Scientist: A phenylalanine sits one residue from the end of the target, Replication factor A protein 3 from Cantharellales, on the surface facing our 63-residue minibinder.

The target is: MEHRTPRVNSARMTSYLGQTVRLTVKVIKLQGSTALVETSDGGQVEVKLVPDANVTDTYVEFIGQVTDAQSLNMLIVTNLGSDVDLKLVDGVVEMMHAHPTIFM

The starting binder is: EISAEEVETLLENFRRFARREAPGEVERLVAEAREVLRREGPEAAIRALYAKKPERPLFRLFV

Co-folded model of the target and the binder:
């Protein structure tokens, strides 16, 4: 079984401190070198962007390292468009954590 | 242990969410996974879907 980068929400951030995760978000505000984002469970996270990060869409997936309960250092961003259902995403996050031998 | 109902929920969410990006590919993947679900059970269905390793961005939310 290939190792997978876990998908998380705000509630699970502290479980992955120092680790690389996948976080699907709605971009709330771009603040120079950071982005404020809403997570699938309704939390807010600050993402430290890399130079020239290509954040163009309302919804994106960040792959990055968790630095605290509400902070992520970006590695990769993927733009997901303008119409993503965060409640559906949160259901997937929680199902994957309920079955780690399958999904992680 | 994952249930058939959990797998069906995942597949329907995948279909609804990712269909806009590649509707023909999504319908094929869902149909194939449902067949595996019926014949081999829920864990086998997930492993079959993961073996496809879809490359499209919206597909990655579910695989």
């Amino acid at each position: 079984m290939e190792h997978r980068t876990p998908r998380v929400n705000s509630a699970r951030m502290t479980s992955y401190l120092g680790q690389t995760v996948r976080l699907t978000v709605k971009v709330i505000k771009l603040q120079g070198s950071t982005a404020l984002v809403e997570t699938s469970d309704g939390g807010q996270v600050e993402v430290k962007l890399v130079p020239d990060a290509n954040v163009t869409d309302t919804y994106v997936e960040f792959i990055g390292q968790v630095t605290d309960a509400q902070s992520l250092n970006m590695l990769i961003v993927t733009n997901l468009g303008s119409d993503v259902d965060l409640k559906l995403v949160d259901g997937v996050v929680e199902m994957m954590h309920a079955h780690p031998t399958i999904f992680m | 242990e994952i249930s058939a109902e959990e797998v069906e929920t995942l597949l329907e969410n995948f279909r609804r969410f990712a269909r806009r990006e590649a509707p023909g590919e999504v319908e094929r993947l869902v149909a194939e996974a449902r067949e595996v679900l019926r014949r081999e059970g829920p864990e086998a269905a997930i492993r079959a879907l993961y073996a496809k390793k879809p490359e499209r961005p919206l597909f990655r939310l579910f695989v």

Colleague: Every effect on binding here is estimated from modeled structures, and neither the structures nor the effects have been tested experimentally. Each variant is compared with the parent sequence, meaning the best design so far.

Scientist: Does E6V, in the binder's first helix, weaken the interaction?

Colleague: Yes, it is predicted to weaken it. E6 lies against the target's H99 and hydrogen bonds to it. Valine's side chain cannot make that bond, a likely cause, though the variant has no reliable pose to inspect.

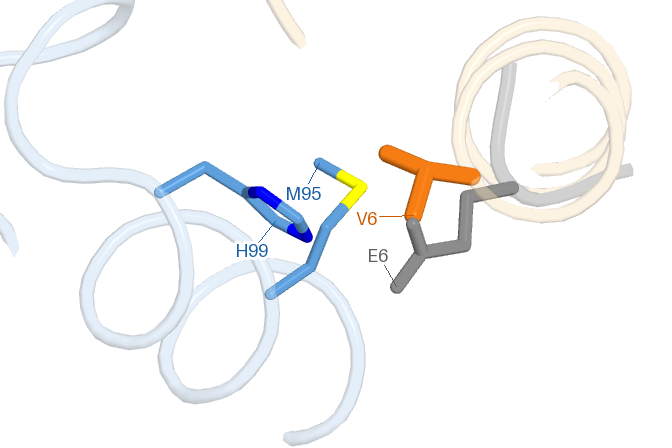
E6V near target M95 and H99, with the old side chain gray, the new one orange and target residues blue. Each close-up shows one of several predicted models, with close polar atoms joined by dashes; the discussion ignores those that don't recur across predictions.

Scientist: If E43I and I46L go into helix 3, is the complex more or less stable?

Colleague: Less stable, by prediction. Both original residues rest on the target's I102, and I46 also meets its F103. The variant's placement is uncertain, and neither swap can be blamed alone.

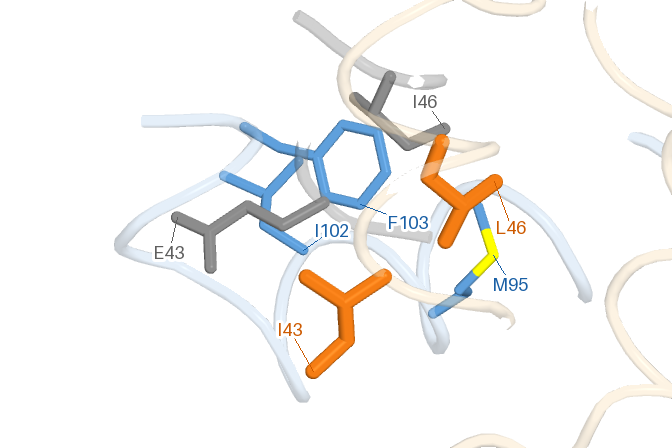
E43I and I46L near target M95, I102 and F103.

Scientist: I2H, in the opening loop: good or bad idea for binding?

Colleague: Bad idea; predicted binding drops sharply. I2 nestles against the target's H99, I102 and F103. Histidine gives no dependable pose, and is probably too polar for this largely greasy patch.

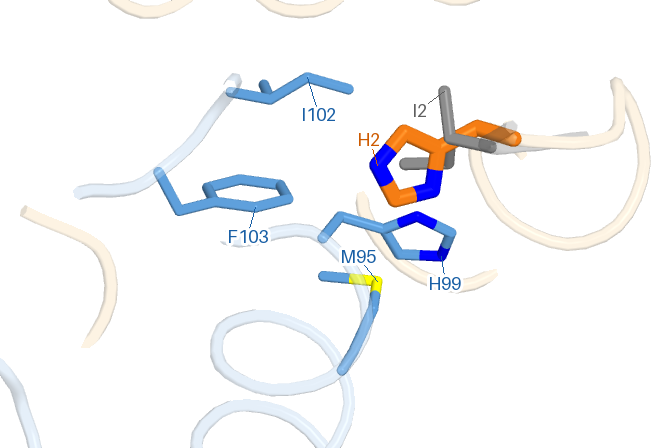
I2H laid onto the parent's pose, near target M95, H99, I102 and F103.

Scientist: Does E1L, next door, loosen the interaction?

Colleague: No, the modeled interaction is essentially unaffected. Either residue only grazes the target's H99, which suggests this tip contributes little. Binder L61 also loses contact with target L80. The parent sequence stays.

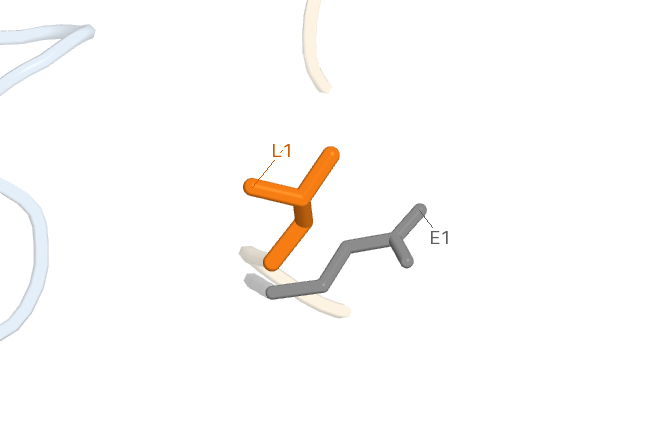
E1L, with no target residue close enough to be drawn.

Scientist: With V63Y at the binder's other end, is the complex more or less stable?

Colleague: About equally stable in the prediction, so valine stays. Its backbone hydrogen bond to target R4 gives way to glancing tyrosine contacts with target R4, R7, R22 and M96. Changes elsewhere may balance out: binder L61 gains a backbone bond to R7 and binder F17 reaches target D85, while binder F62 leaves target L88.

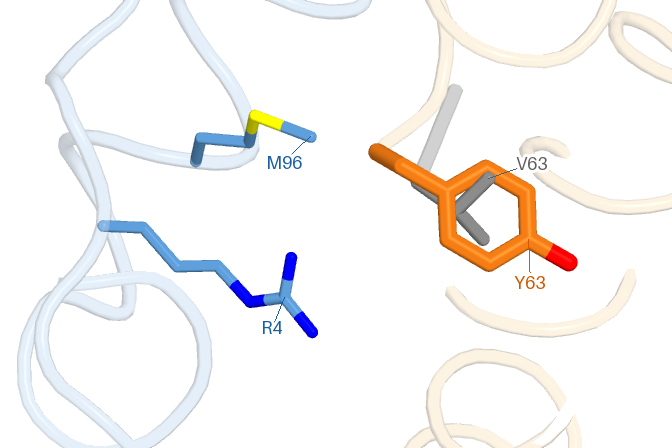
V63Y near target R4 and M96.

Scientist: I2Y with E43D: good or bad idea?

Colleague: Bad idea; computed binding falls steeply, with no trustworthy pose. Tyrosine adds bulk and a hydroxyl where I2 meets the target's H99, I102 and F103, and aspartate shortens a side chain that reaches I102. Either or both could be responsible.

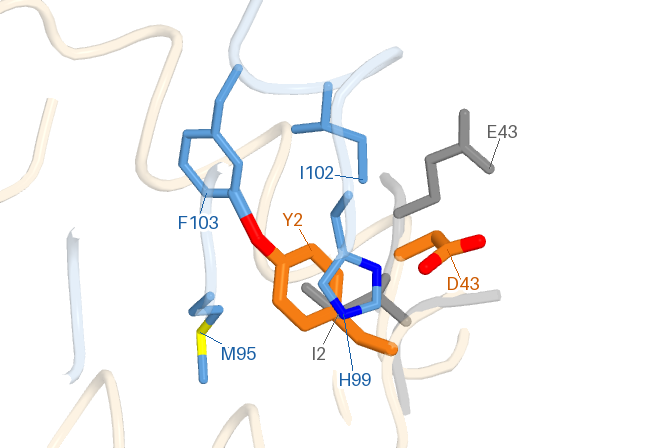
I2Y and E43D near target M95, H99, I102 and F103.

Scientist: Does I2L, together with L58F in helix 4, weaken the interaction?

Colleague: No, predicted binding is about the same, and neither swap is kept. L2 holds the target's H99 and I102 and trades F103 for M95, so an aliphatic side chain seems to suit that spot. F58 loses leucine's contact with target L80. Elsewhere, losses include binder R20's salt bridge to target D83, while binder L61 gains a backbone bond to target R7.

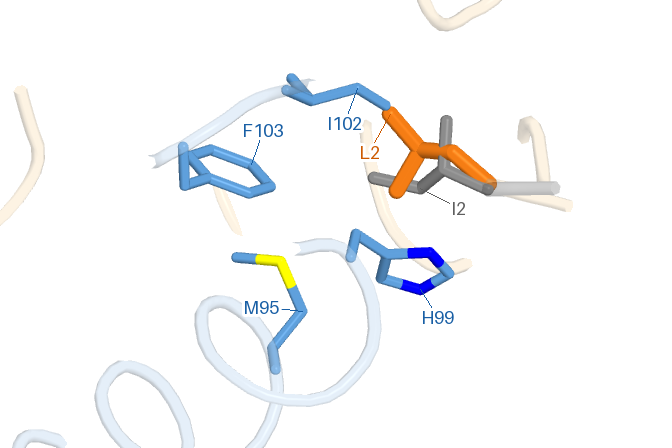
I2L near target M95, H99, I102 and F103.

Scientist: If Y50R goes into helix 3, is the complex more or less stable?

Colleague: More stable, as modeled, and this becomes the parent sequence. Tyrosine leans on the target's R4 and F103. Arginine keeps the F103 contact and adds a hydrogen bond to the backbone of target I102. That bond plausibly outweighs both the positive charge now near R4 and a few losses elsewhere, including binder R60's bond to target T78.

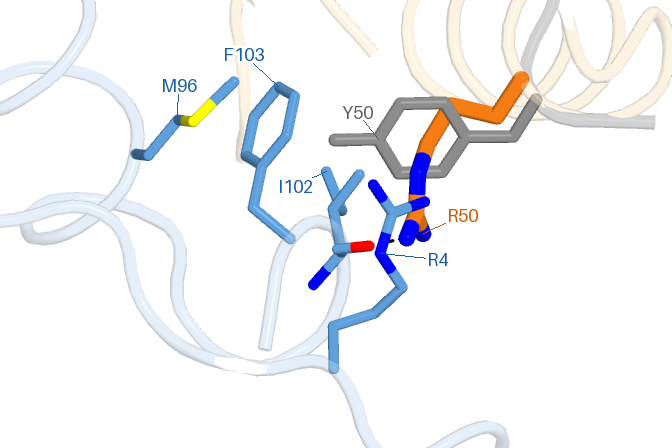
Y50R near target R4, M96, I102 and F103.

Scientist: P57N, in helix 4: good or bad for binding?

Colleague: Bad; expected binding drops. Both residues sit against the target's T78, so the contacts don't explain it. Proline's rigid ring may help hold the local backbone in shape.

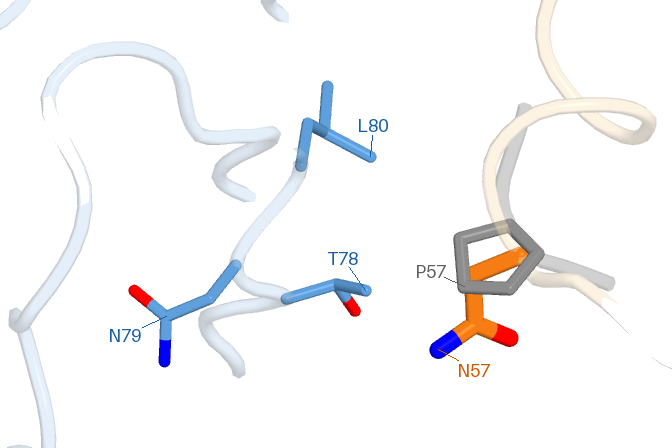
P57N near target T78, N79 and L80.

Scientist: Does L58K weaken the interaction?

Colleague: Yes, the predicted weakening is large. L58 rests on the target's L80, and with lysine the model finds no convincing pose. The earlier variant containing phenylalanine holds steady without that contact, so the likelier problem is putting a charge beside a nonpolar surface.

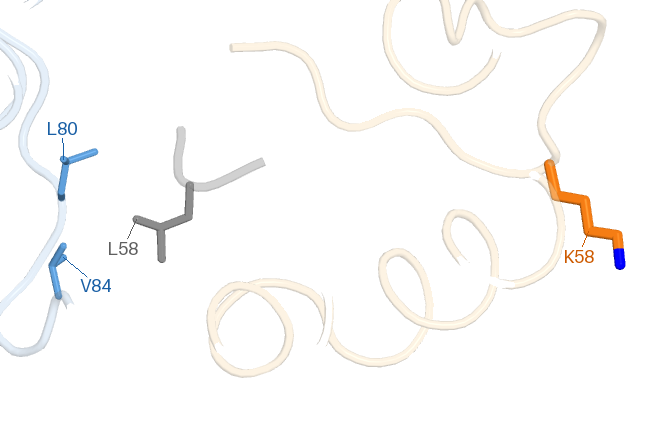
L58K laid onto the parent's pose, near target L80 and V84.

Scientist: With L10F in helix 1, is the complex more or less stable?

Colleague: More stable, the prediction says, so F10 joins R50 in the parent sequence. Leucine touches the target's M95, whereas the larger ring spans M95 and F103, probably burying more hydrophobic surface. Binder I2 also reaches M95, and binder R20 gains a hydrogen bond to the backbone of target L80.

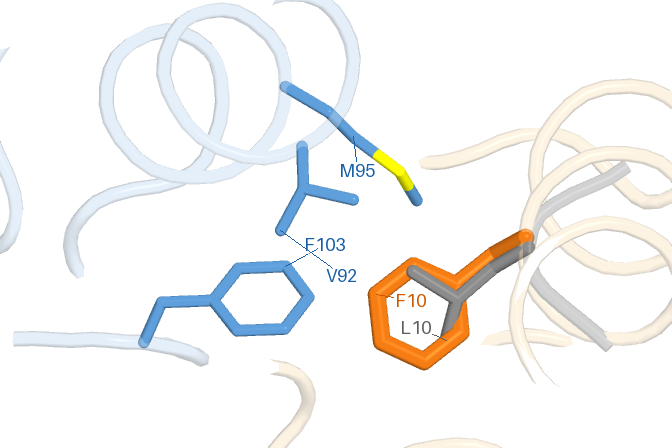
L10F near target V92, M95 and F103.

Scientist: N13V, a turn further along: good or bad idea?

Colleague: Bad idea; modeled binding declines. Valine meets the target's L88 just as asparagine does, so the cost may be indirect. Binder R20 loses its bond to target L80 and binder F62 slips off L88, although binder F17 gains target D85 and binder I2 exchanges target M95 for F103.

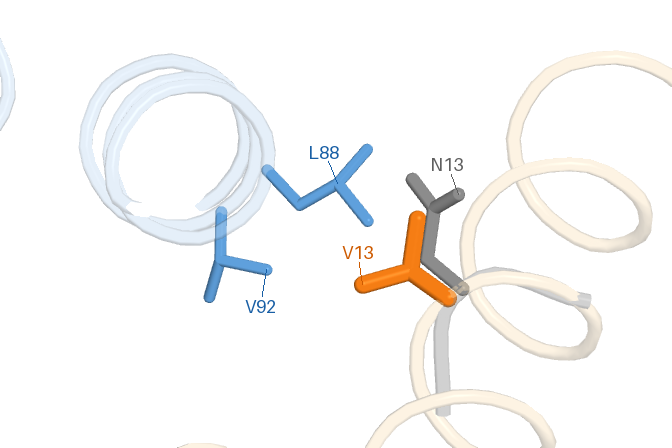
N13V near target L88 and V92.

Scientist: Do E1M and F17L together weaken the interaction?

Colleague: No, the interaction is predicted to tighten, and both enter the parent sequence. M1, like glutamate, only brushes the target's H99. In helix 1, F17 covers target V84, L88 and V89, while L17 keeps only L88, and binder F62 loses its L88 contact. These contacts don't account for the gain, and neither swap appears alone.

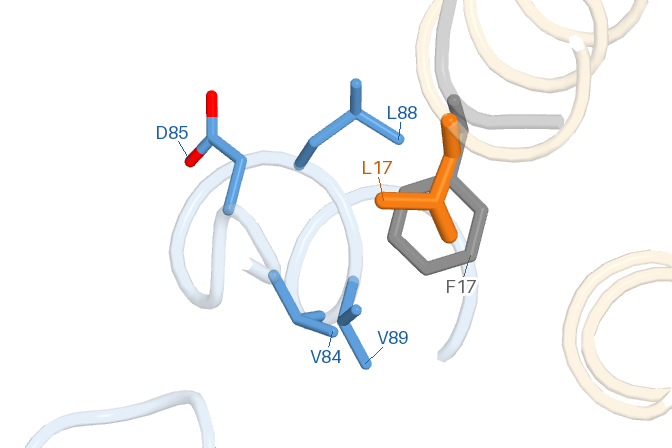
F17L near target V84, D85, L88 and V89.

Scientist: If N13E goes in, is the complex more or less stable?

Colleague: Far less stable, by prediction. The binder shifts, and position 13 leaves the target's L88 to hydrogen bond with its H99. Binder I2 and E6 stop packing against H99, while binder F10 moves onto target H99 and I102. A charge is probably unwelcome against L88, and the new bond appears not to compensate.

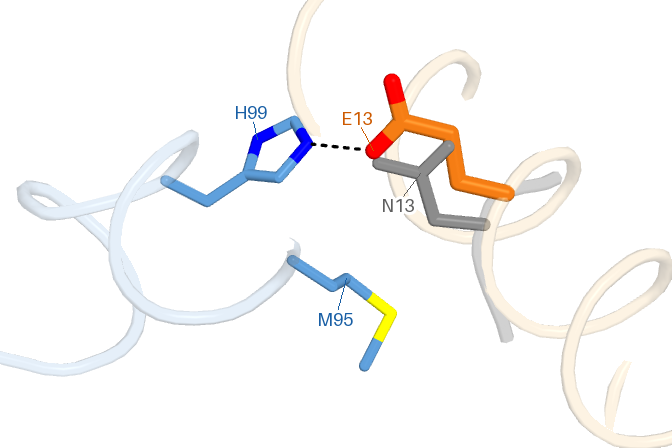
N13E with the old binder laid onto the new pose, near target M95 and H99.

Scientist: R16W, in helix 1: good or bad idea?

Colleague: Neither, really. Predicted binding holds steady, so arginine stays. Tryptophan settles onto the target's L88, which arginine hardly reaches. Meanwhile binder R20 gains packing with target D83 but loses its bond to target L80, perhaps cancelling any benefit.

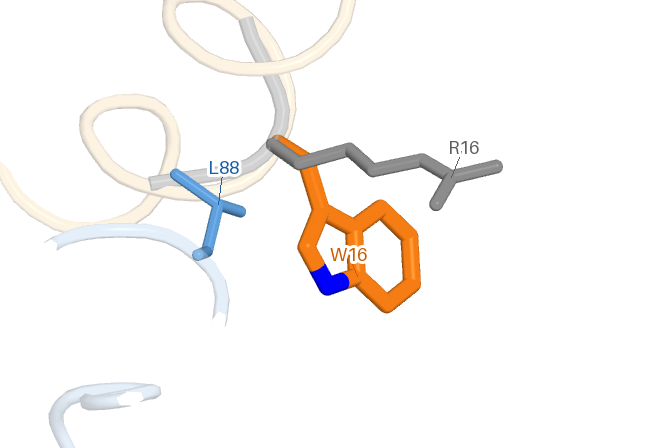
R16W near target L88.

Scientist: Does R20W, in the same helix, weaken the interaction?

Colleague: Yes, it weakens the computed interaction. R20 donates hydrogen bonds to the backbone of the target's L80 and D83, while tryptophan finds no lasting contact. Arginine's flexible reach and multiple donors seem better matched to that stretch of backbone.

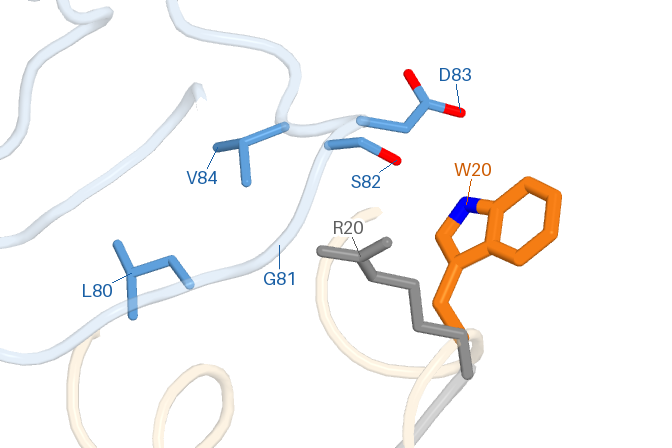
R20W near target L80, G81, S82, D83 and V84.

Scientist: Which design comes out best overall?

Colleague: The one carrying E1M, L10F, F17L and Y50R. It is predicted to bind far better than the start, and its interface is modeled with confidence.

Its sequence is: MISAEEVETFLENFRRLARREAPGEVERLVAEAREVLRREGPEAAIRALRAKKPERPLFRLFV

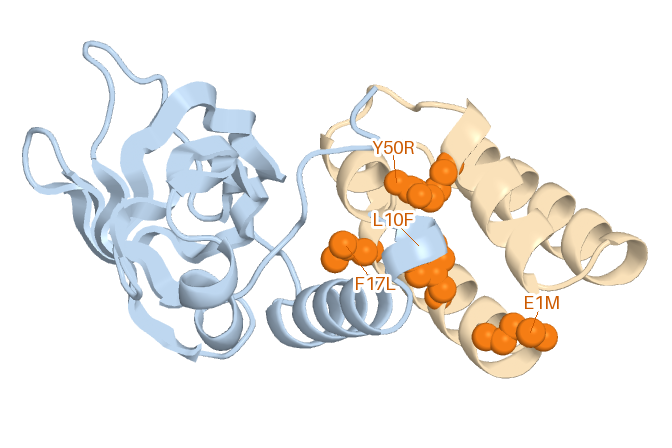
The final complex, with the target pale blue, the binder pale orange and side chains that differ from the start as orange spheres.

Scientist: What does this target want from a binder?

Colleague: The predictions favor hydrophobic cover for the target's patch around M95, I102 and F103: an aliphatic residue at binder position 2, phenylalanine at 10, and the E43 and I46 pair retained. Against target L88 they favor a neutral asparagine at 13, and leucine at 17, judged only alongside M1. Along the target's T78 and L80 strand, they favor proline at 57 and a nonpolar residue at 58.

Around that packing, they favor hydrogen bonds from binder E6 to target H99, and from binder R20 and R50 to the target's backbone. They argue against histidine at 2, the I2Y and E43D pair, glutamate at 13 and lysine at 58, and against trading the hydrogen bonds at 6 or 20 for a hydrophobic side chain.